The starting design is a nanobody modelled against a thioredoxin (thiol reductase) from Gracilibacillus, where it sits across a stretch of strand and a neighboring helix.

Target sequence: MNEFGSIYYQEDLDHLIQNHTLSLLFVSQKNCSVCQSLLPLIKQVMQKYPMVKLGYIRADQFPSIAGIYSIFTAPAVLFFVEGKEYFRDVRFVPIQAFSEKVNKIYSHFY

Starting nanobody: DVQLQESGGGLVQAGGSLRLSCAASGSVSRLFIMGWWRQAPGKEREFVARIFIDGDTRLADSVKGRFTISIDSAENTLALQMNRLKPEDTAVYYCFAIDDDIYWGQGTQVTVSS

Here is the predicted structure of the unmutated complex.
Amino acid sequence: MNEFGSIYYQEDLDHLIQNHTLSLLFVSQKNCSVCQSLLPLIKQVMQKYPMVKLGYIRADQFPSIAGIYSIFTAPAVLFFVEGKEYFRDVRFVPIQAFSEKVNKIYSHFY
Amino acid sequence: DVQLQESGGGLVQAGGSLRLSCAASGSVSRLFIMGWWRQAPGKEREFVARIFIDGDTRLADSVKGRFTISIDSAENTLALQMNRLKPEDTAVYYCFAIDDDIYWGQGTQVTVSS
Repeated sequence: MNEFGSIYYQEDLDHLIQNHTLSLLFVSQKNCSVCQSLLPLIKQVMQKYPMVKLGYIRADQFPSIAGIYSIFTAPAVLFFVEGKEYFRDVRFVPIQAFSEKVNKIYSHFY
Repeated sequence: DVQLQESGGGLVQAGGSLRLSCAASGSVSRLFIMGWWRQAPGKEREFVARIFIDGDTRLADSVKGRFTISIDSAENTLALQMNRLKPEDTAVYYCFAIDDDIYWGQGTQVTVSS
């Protein structure tokens, strides 16, 4: 089953992004109702793409994340290909467009 | 929209070398990845090599040490240097590029005789 793992430390974040072909990072914040509404929708989309490794960060529990990846709003969804950021969607994630982008790149690799 | 045109394919004896080129035209600023796939008759297509916008490269295990991928950013031309070619490298080689979409060339035939 394709599940989000919580990430609190730089080493685990680097492992997710650098050591997997495709990975997705969901960044939320304390008291973020938009984040709470979005996460289930992202989980539903990602069920179709089991080879994508999933990571979850609460930015208030990992404050340096903002500087490392230039993440200044929540929610943020970042998608990586072999350690390189391919795209990100922030604040208002259009689920259909997000799903189409994931499908295209996933089909290239799988 | 991006158009890709491969060239440089041909017939070569085992142990020989070829250099493939892929010219990219159209809306080519901000390409994220360029690379090569190949497909032998009756087989599934297979990844060969890719190069990212930051210059990092990845090669399939079957070609590591023999193939080198590079890009001439001034001409938006991707190259694949293929050395120590083997008969199993015989295939149609397709250039690809990725930005918002994925683009493919028409393919160029490489035939390696024993």

Numbering is sequential along each chain and follows no antibody scheme. The structures are computed rather than measured, and so is every verdict on whether binding rises, falls or holds.

On the strand side, binder F32 (CDR1) and F52 (CDR2) cover target V81 and its neighbors. Binder R50 and R58 form salt bridges with target E82, while binder D54 and D56 pair with target K84. On the helix side, binder W37, F96, I98, I102 and W104 gather around target H108, and binder D101 pairs with target K104. Each step mutates the incumbent, the best design so far.

## Step 1: F52Y and D99N

Q: Is this binder improved by F52Y and D99N?

A: It appears so: predicted binding rises, and this design becomes the incumbent. Binder Y52 keeps the ring contacts with target V81, E82 and K84 and adds a hydrogen bond to E82. Binder N99 retains the backbone hydrogen bond to target Y86. Elsewhere, binder R58 loses its bond to the E82 backbone, and binder I102 shifts from target H108 to K104. The new hydroxyl plausibly helps, although this step cannot separate the mutations.

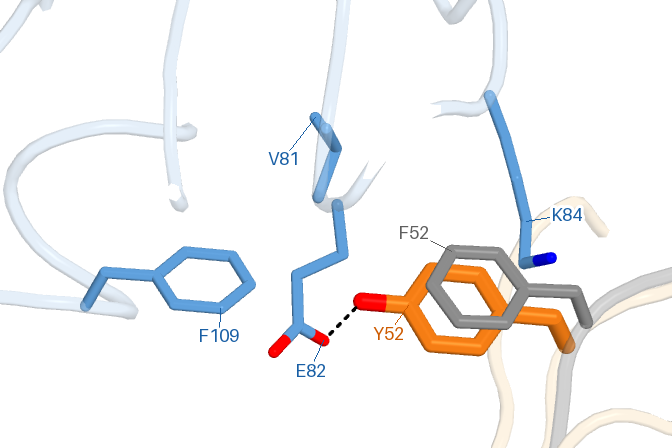
F52Y is shown with the old side chain in gray, the new one in orange, and target V81, E82, K84 and F109 in blue. These views use one predicted model apiece and draw its polar contacts as dashes; only those that persist from model to model count as bonds in the text.

## Step 2: F32K and D100I

Q: Do F32K and D100I do anything to binding at all?

A: Yes, they are predicted to weaken it greatly, and the nanobody can no longer be placed reliably. Binder F32 lay against target V81, K84, E85 and Y86, whereas binder D100 only grazed Y86 and K104. Replacing a ring with a positive charge beside target K84 seems the likelier problem.

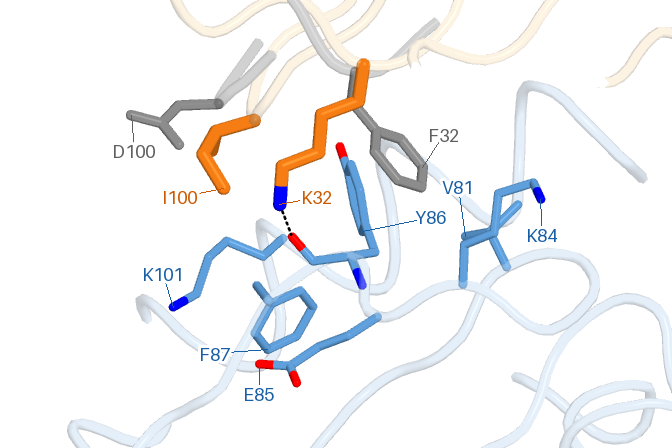
F32K and D100I appear with target V81, K84, E85, Y86 and K101.

## Step 3: F32M and D100N

Q: Up, down, or flat: where does binding go after F32M and D100N?

A: Far down, by the prediction, with no dependable pose. These are gentler substitutions, since methionine stays hydrophobic and asparagine keeps aspartate's shape. A flexible chain may be a poor substitute for a flat ring against target V81 and Y86, though losing the charge of binder D100 could also matter.

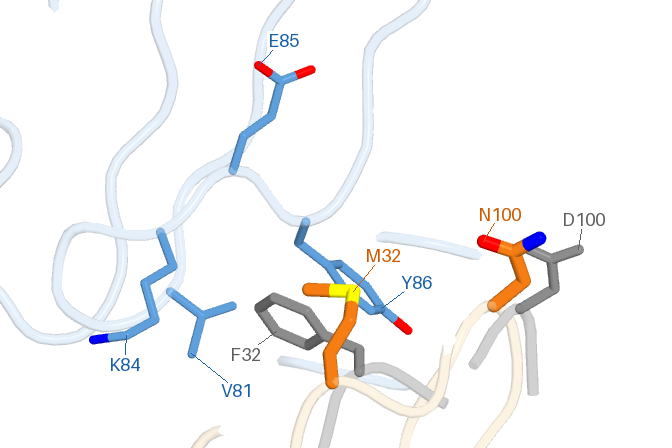
F32M and D100N are drawn with target V81, K84, E85 and Y86.

## Step 4: R30N and I33M

Q: Is binding better after R30N and I33M, or not?

A: Better, as computed, and both mutations carry forward. Neither original CDR1 residue touched the target consistently, nor does N30. Binder M33, however, reaches target F109, while binder F32 loses touch with target E85. The longer methionine may supply hydrophobic contact beyond isoleucine's reach, but an indirect effect of R30N remains possible.

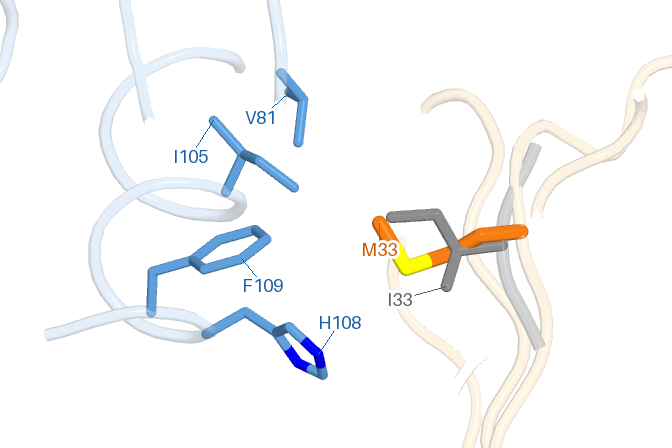
I33M is shown near target V81, I105, H108 and F109.

## Step 5: F32M and Y52W

Q: Will F32M and Y52W let the binder engage the target more strongly?

A: No, far less strongly in the prediction, and no trustworthy pose emerges. Both original rings rested on target V81 and K84, and binder Y52 hydrogen-bonded to target E82. Tryptophan is bulkier and lacks that hydroxyl. F32M has now fared badly alongside different mutations, which casts suspicion on it without isolating it.

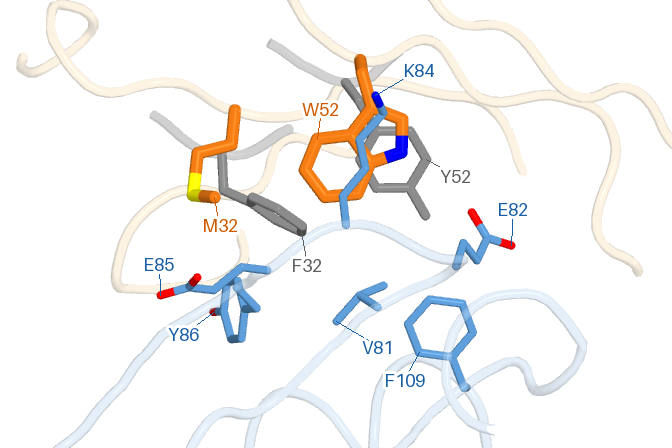
Y52W and F32M appear with target V81, E82, K84 and Y86.

## Step 6: I98L and D101Y

Q: Are I98L and D101Y good or bad news for binding?

A: Bad news: predicted binding suffers. Binder L98 still meets target Y86 and I105 but lacks isoleucine's contact with H108, which binder M33 now touches. Binder Y101 merely brushes target K104, where aspartate made a salt bridge. The lost charge pair, the altered branching at position 98, or both could account for the decline.

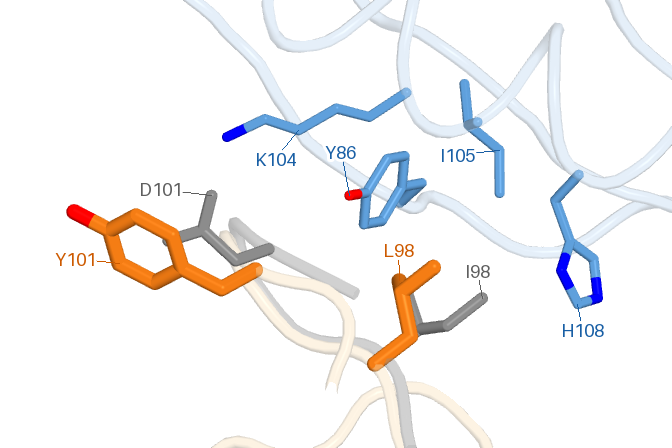
I98L and D101Y are shown with target Y86, K104, I105 and H108.

## Step 7: I98Q and D100Q

Q: Is the incumbent improved by I98Q and D100Q?

A: It appears not; computed binding worsens sharply. Binder Q98 trades nonpolar contact with target Y86, I105 and H108 for a hydrogen bond to Y86. Binder position 100, previously peripheral, now leans on target K101, and binder M33 reaches H108. These additions do not compensate, suggesting that the surface between strand and helix prefers a hydrophobic partner.

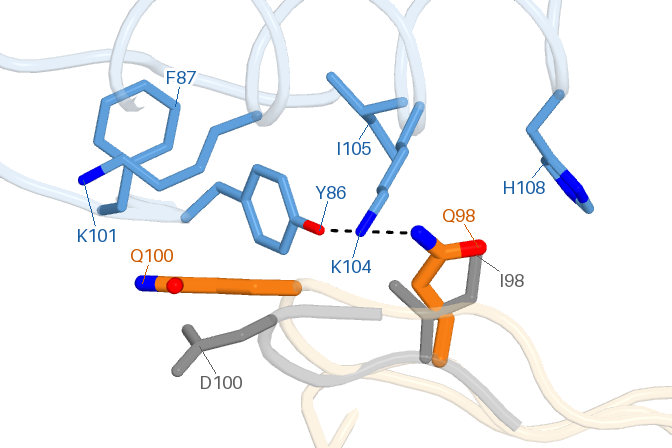
I98Q and D100Q are drawn with target Y86, K101, I105 and H108.

## Step 8: Y52F and R58K

Q: Do Y52F and R58K make any difference to binding?

A: Yes, they weaken modelled binding. Binder F52 loses the hydrogen bond to target E82 and the contact with V81. Binder K58 keeps the salt bridge to E82 but no longer nestles against it. Binder M33 and R50 also withdraw from target F109, and binder D54 fits less closely against K84, although binder I102 and W104 gain helix contacts. The CDR2 side seems to depend on fit as well as charge.

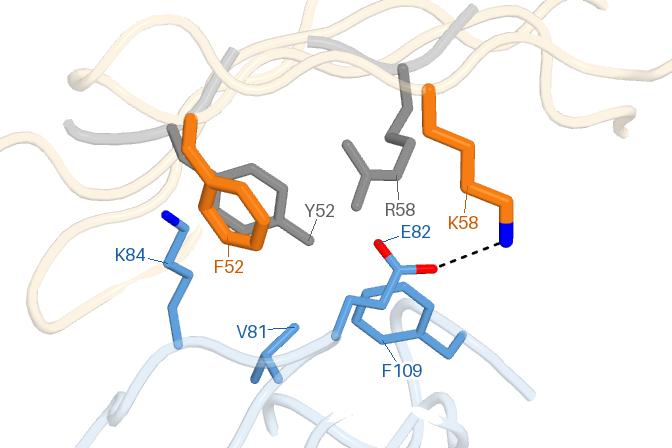
Y52F and R58K appear with target V81, E82, K84 and F109.

## Step 9: L31F and I102D

Q: Is binding up, down, or flat after L31F and I102D?

A: Up, by the prediction, and both mutations join the incumbent. Binder D102 keeps isoleucine's contact with target K104 and adds a hydrogen bond to H108, against which binder M33 and W104 also settle. An acidic group plausibly suits this lysine and histidine neighborhood. Binder position 31 makes no lasting target contact before or after, so any contribution from it is probably indirect.

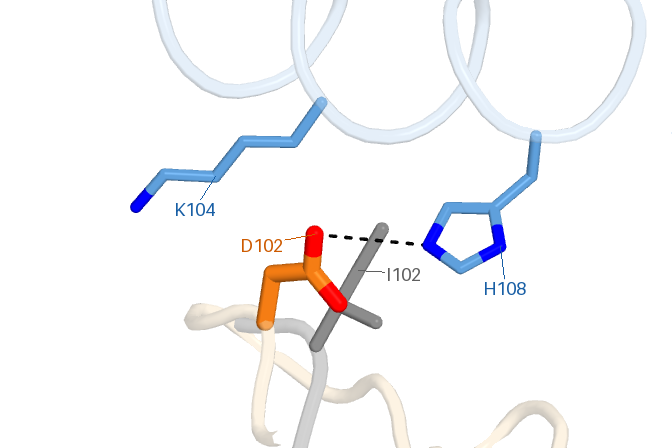
I102D is shown beside target K104 and H108.

## Step 10: F32Q and Y52E

Q: Is binding better after F32Q and Y52E, or not?

A: It is predicted to be much worse, and the binder's placement becomes uncertain. Polar side chains replace both rings that covered target V81 and K84. Glutamate also brings negative charge to where tyrosine bonded with the acidic target E82, so repulsion may compound the loss of hydrophobic cover.

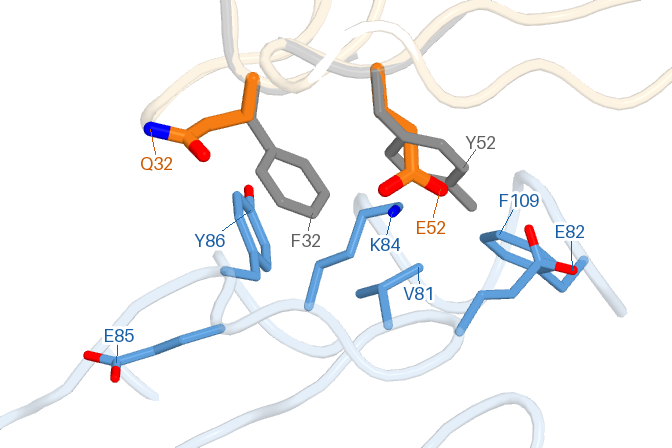
F32Q and Y52E are laid onto the earlier design's pose, with target V81, E82, K84 and Y86.

## Step 11: R50L and D56T

Q: Will R50L and D56T let the binder hold the target more strongly?

A: No, the expected hold is far weaker. Binder L50 still touches target F109 but cannot make arginine's salt bridge to E82. Binder T56 offers target K84 a hydrogen bond in place of aspartate's close fit and salt bridge. Binder M33 gains contact with target I105, but that apparently cannot make up for the lost charge pairing.

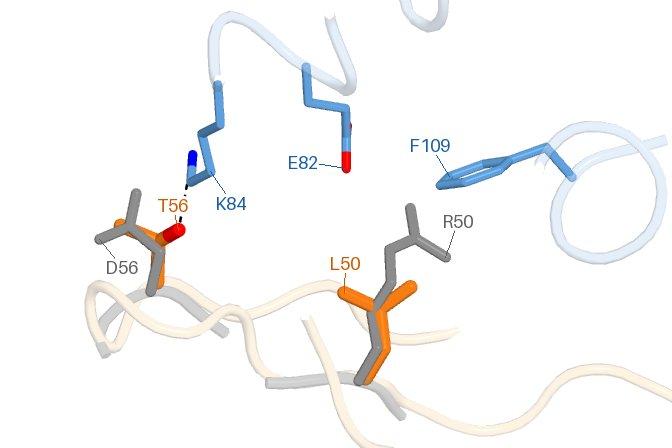
R50L and D56T are drawn with target E82, K84 and F109.

## Step 12: F96L and D102Y

Q: What kind of news are F96L and D102Y for binding?

A: Very bad news: predicted binding falls steeply. The smaller binder L96 scarcely reaches target H108, where phenylalanine sat closely. Binder Y102 lies against K104 and H108 and bonds to the target backbone at K104 and I105, but loses the hydrogen bond to H108. Binder W104 also leaves H108, and binder M33 leaves target F109. Disturbing the cluster around the histidine probably outweighs the new bonds.

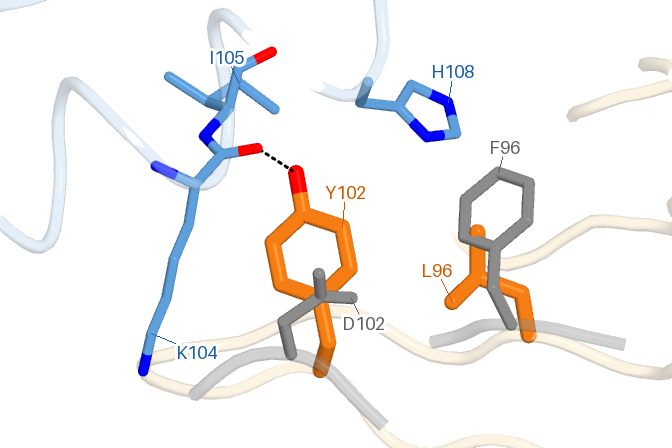
D102Y and F96L appear with target K104, I105 and H108.

## Step 13: Y52F and D101N

Q: Do Y52F and D101N improve this binder?

A: It appears not; modelled binding worsens. Binder F52 keeps the ring contacts but loses the hydrogen bond to target E82. Binder N101 turns the salt bridge with target K104 into a hydrogen bond, and binder I98 shifts from target H108 to K104 and I105. Together with steps 1, 6 and 8, this suggests that the hydroxyl and the charge are useful, though neither is tested alone.

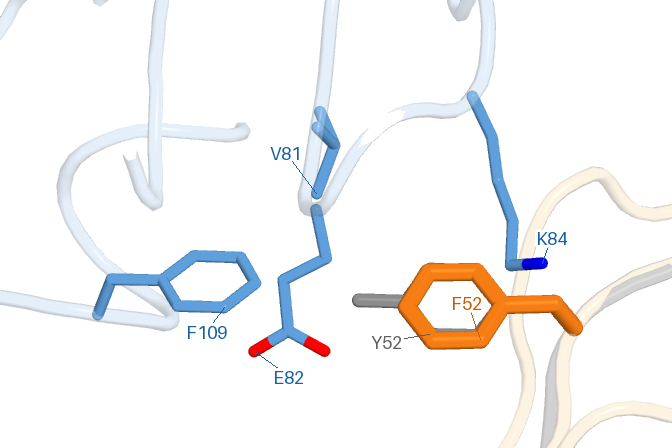
Y52F is shown with target V81, E82, K84 and F109.

## Step 14: F32W and M33N

Q: Do F32W and M33N affect binding at all?

A: Yes, computed binding weakens severely, leaving no reliable pose to inspect. Tryptophan is aromatic but may be too large for the place binder F32 occupied against target V81, K84 and Y86. Asparagine is shorter and more polar than binder M33, which reached target H108 and F109. Either mutation could be responsible.

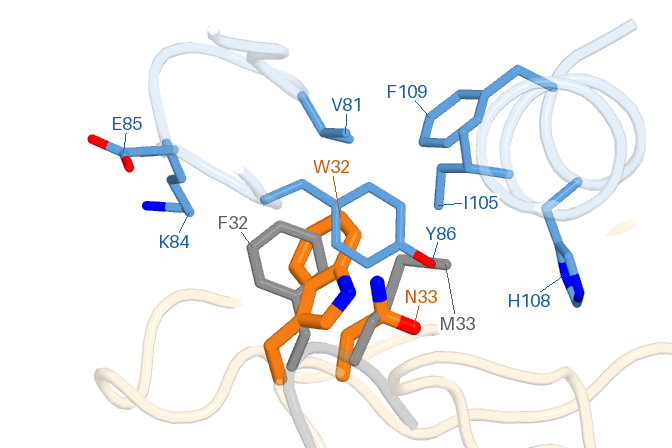
F32W and M33N are laid onto the earlier design's pose, with target V81, Y86, H108 and F109.

## Step 15: F32L and R58L

Q: Up, down, or flat: how does binding move after F32L and R58L?

A: Far down in the prediction, which settles on no convincing complex. Leucine lacks the flat face that binder F32 presented to target V81, K84 and Y86, and it cannot replace the salt bridge from binder R58 to target E82. Hydrophobic character alone seems insufficient at one or both positions.

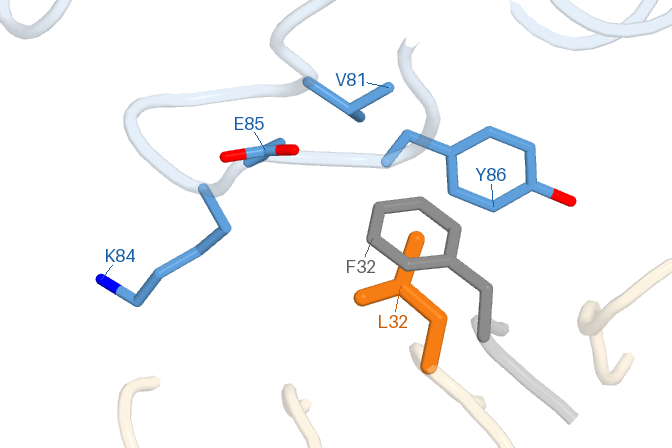
F32L is drawn with target V81, K84, E85 and Y86.

## Step 16: R50K and Y52R

Q: Is binding better with R50K and Y52R, or not?

A: It is predicted to be far worse, and the pose is too uncertain to interpret. Binder R50 paired with target E82 and touched F109, while binder Y52 bonded to E82 and covered V81 and K84. Both replacements are positive and could in principle attract E82, so the original shapes probably matter too.

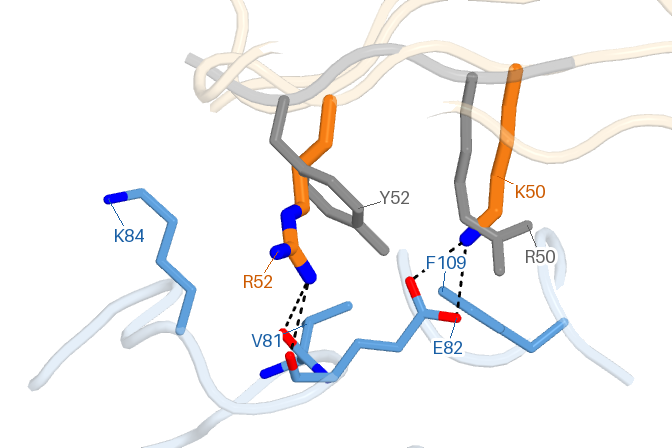
Y52R and R50K appear with target V81, E82, K84 and F109.

## Step 17: R50L and R58K

Q: Will R50L and R58K let the binder engage the target more strongly?

A: No, much less strongly, as computed. Binder L50 loses the salt bridge to target E82 and only skims F109. Binder K58 preserves both close contact and charge pairing with E82, and binder M33 gains target I105. As in step 11, losing R50 is a likely cause, though R58K may contribute.

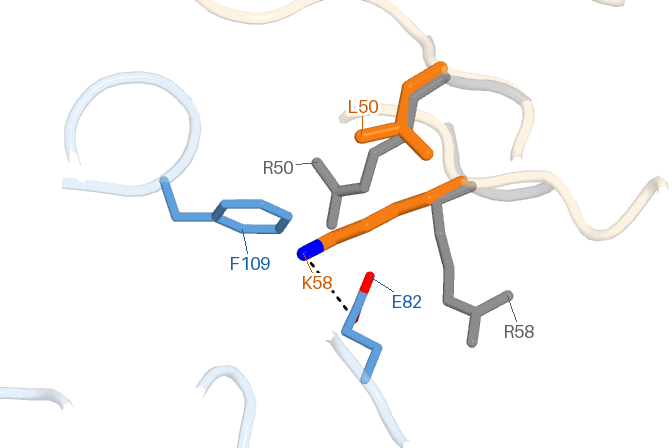
R58K and R50L are shown with target E82 and F109.

## The resulting design

The best design overall is the incumbent from step 9, carrying R30N, L31F, I33M, F52Y, D99N and I102D. It is predicted to bind far better than the start, and its interface is modelled with confidence.

Final nanobody: DVQLQESGGGLVQAGGSLRLSCAASGSVSNFFMMGWWRQAPGKEREFVARIYIDGDTRLADSVKGRFTISIDSAENTLALQMNRLKPEDTAVYYCFAINDDDYWGQGTQVTVSS

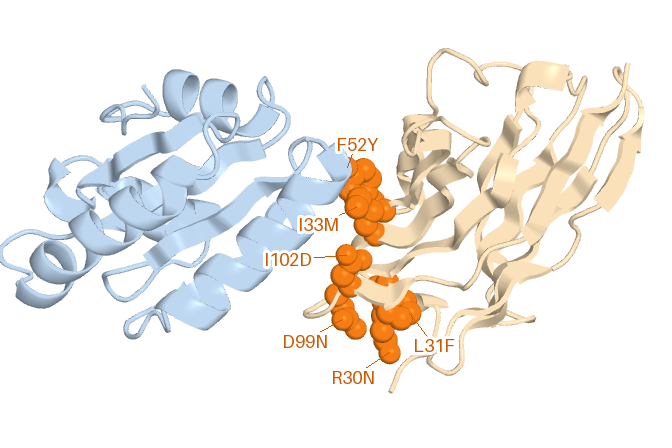
The whole final complex shows the target in pale blue, the binder in pale orange, and side chains that differ from the start as orange spheres.

## What this target wants

Because mutations came in pairs, the preferences of single positions are inferences.

Over the target's strand, the predictions favor aromatic rings of a particular size: phenylalanine at binder position 32, against target V81, K84 and Y86, and tyrosine at binder position 52, where it can also bond to target E82. Around these they favor complementary charges, with binder R50 and R58 facing target E82, and binder D54 and D56 facing target K84. Binder position 99 holds target Y86 through its backbone with either aspartate or asparagine.

At the helix, the predictions favor surrounding target H108 with the hydrophobic binder residues M33, W37, F96, I98 and W104, although the tryptophans were never varied. Binder M33 also reaches target F109. Aspartates complete this side, with binder D101 pairing with target K104 and binder D102 bonding to H108.

The predictions disfavor designs that replace binder F32 or R50, even with similar residues, or that exchange Y52, shrink F96, make I98 polar or neutralize D56 or D101. New polar contacts fare best when they are added to an intact hydrophobic fit and leave the salt bridges in place.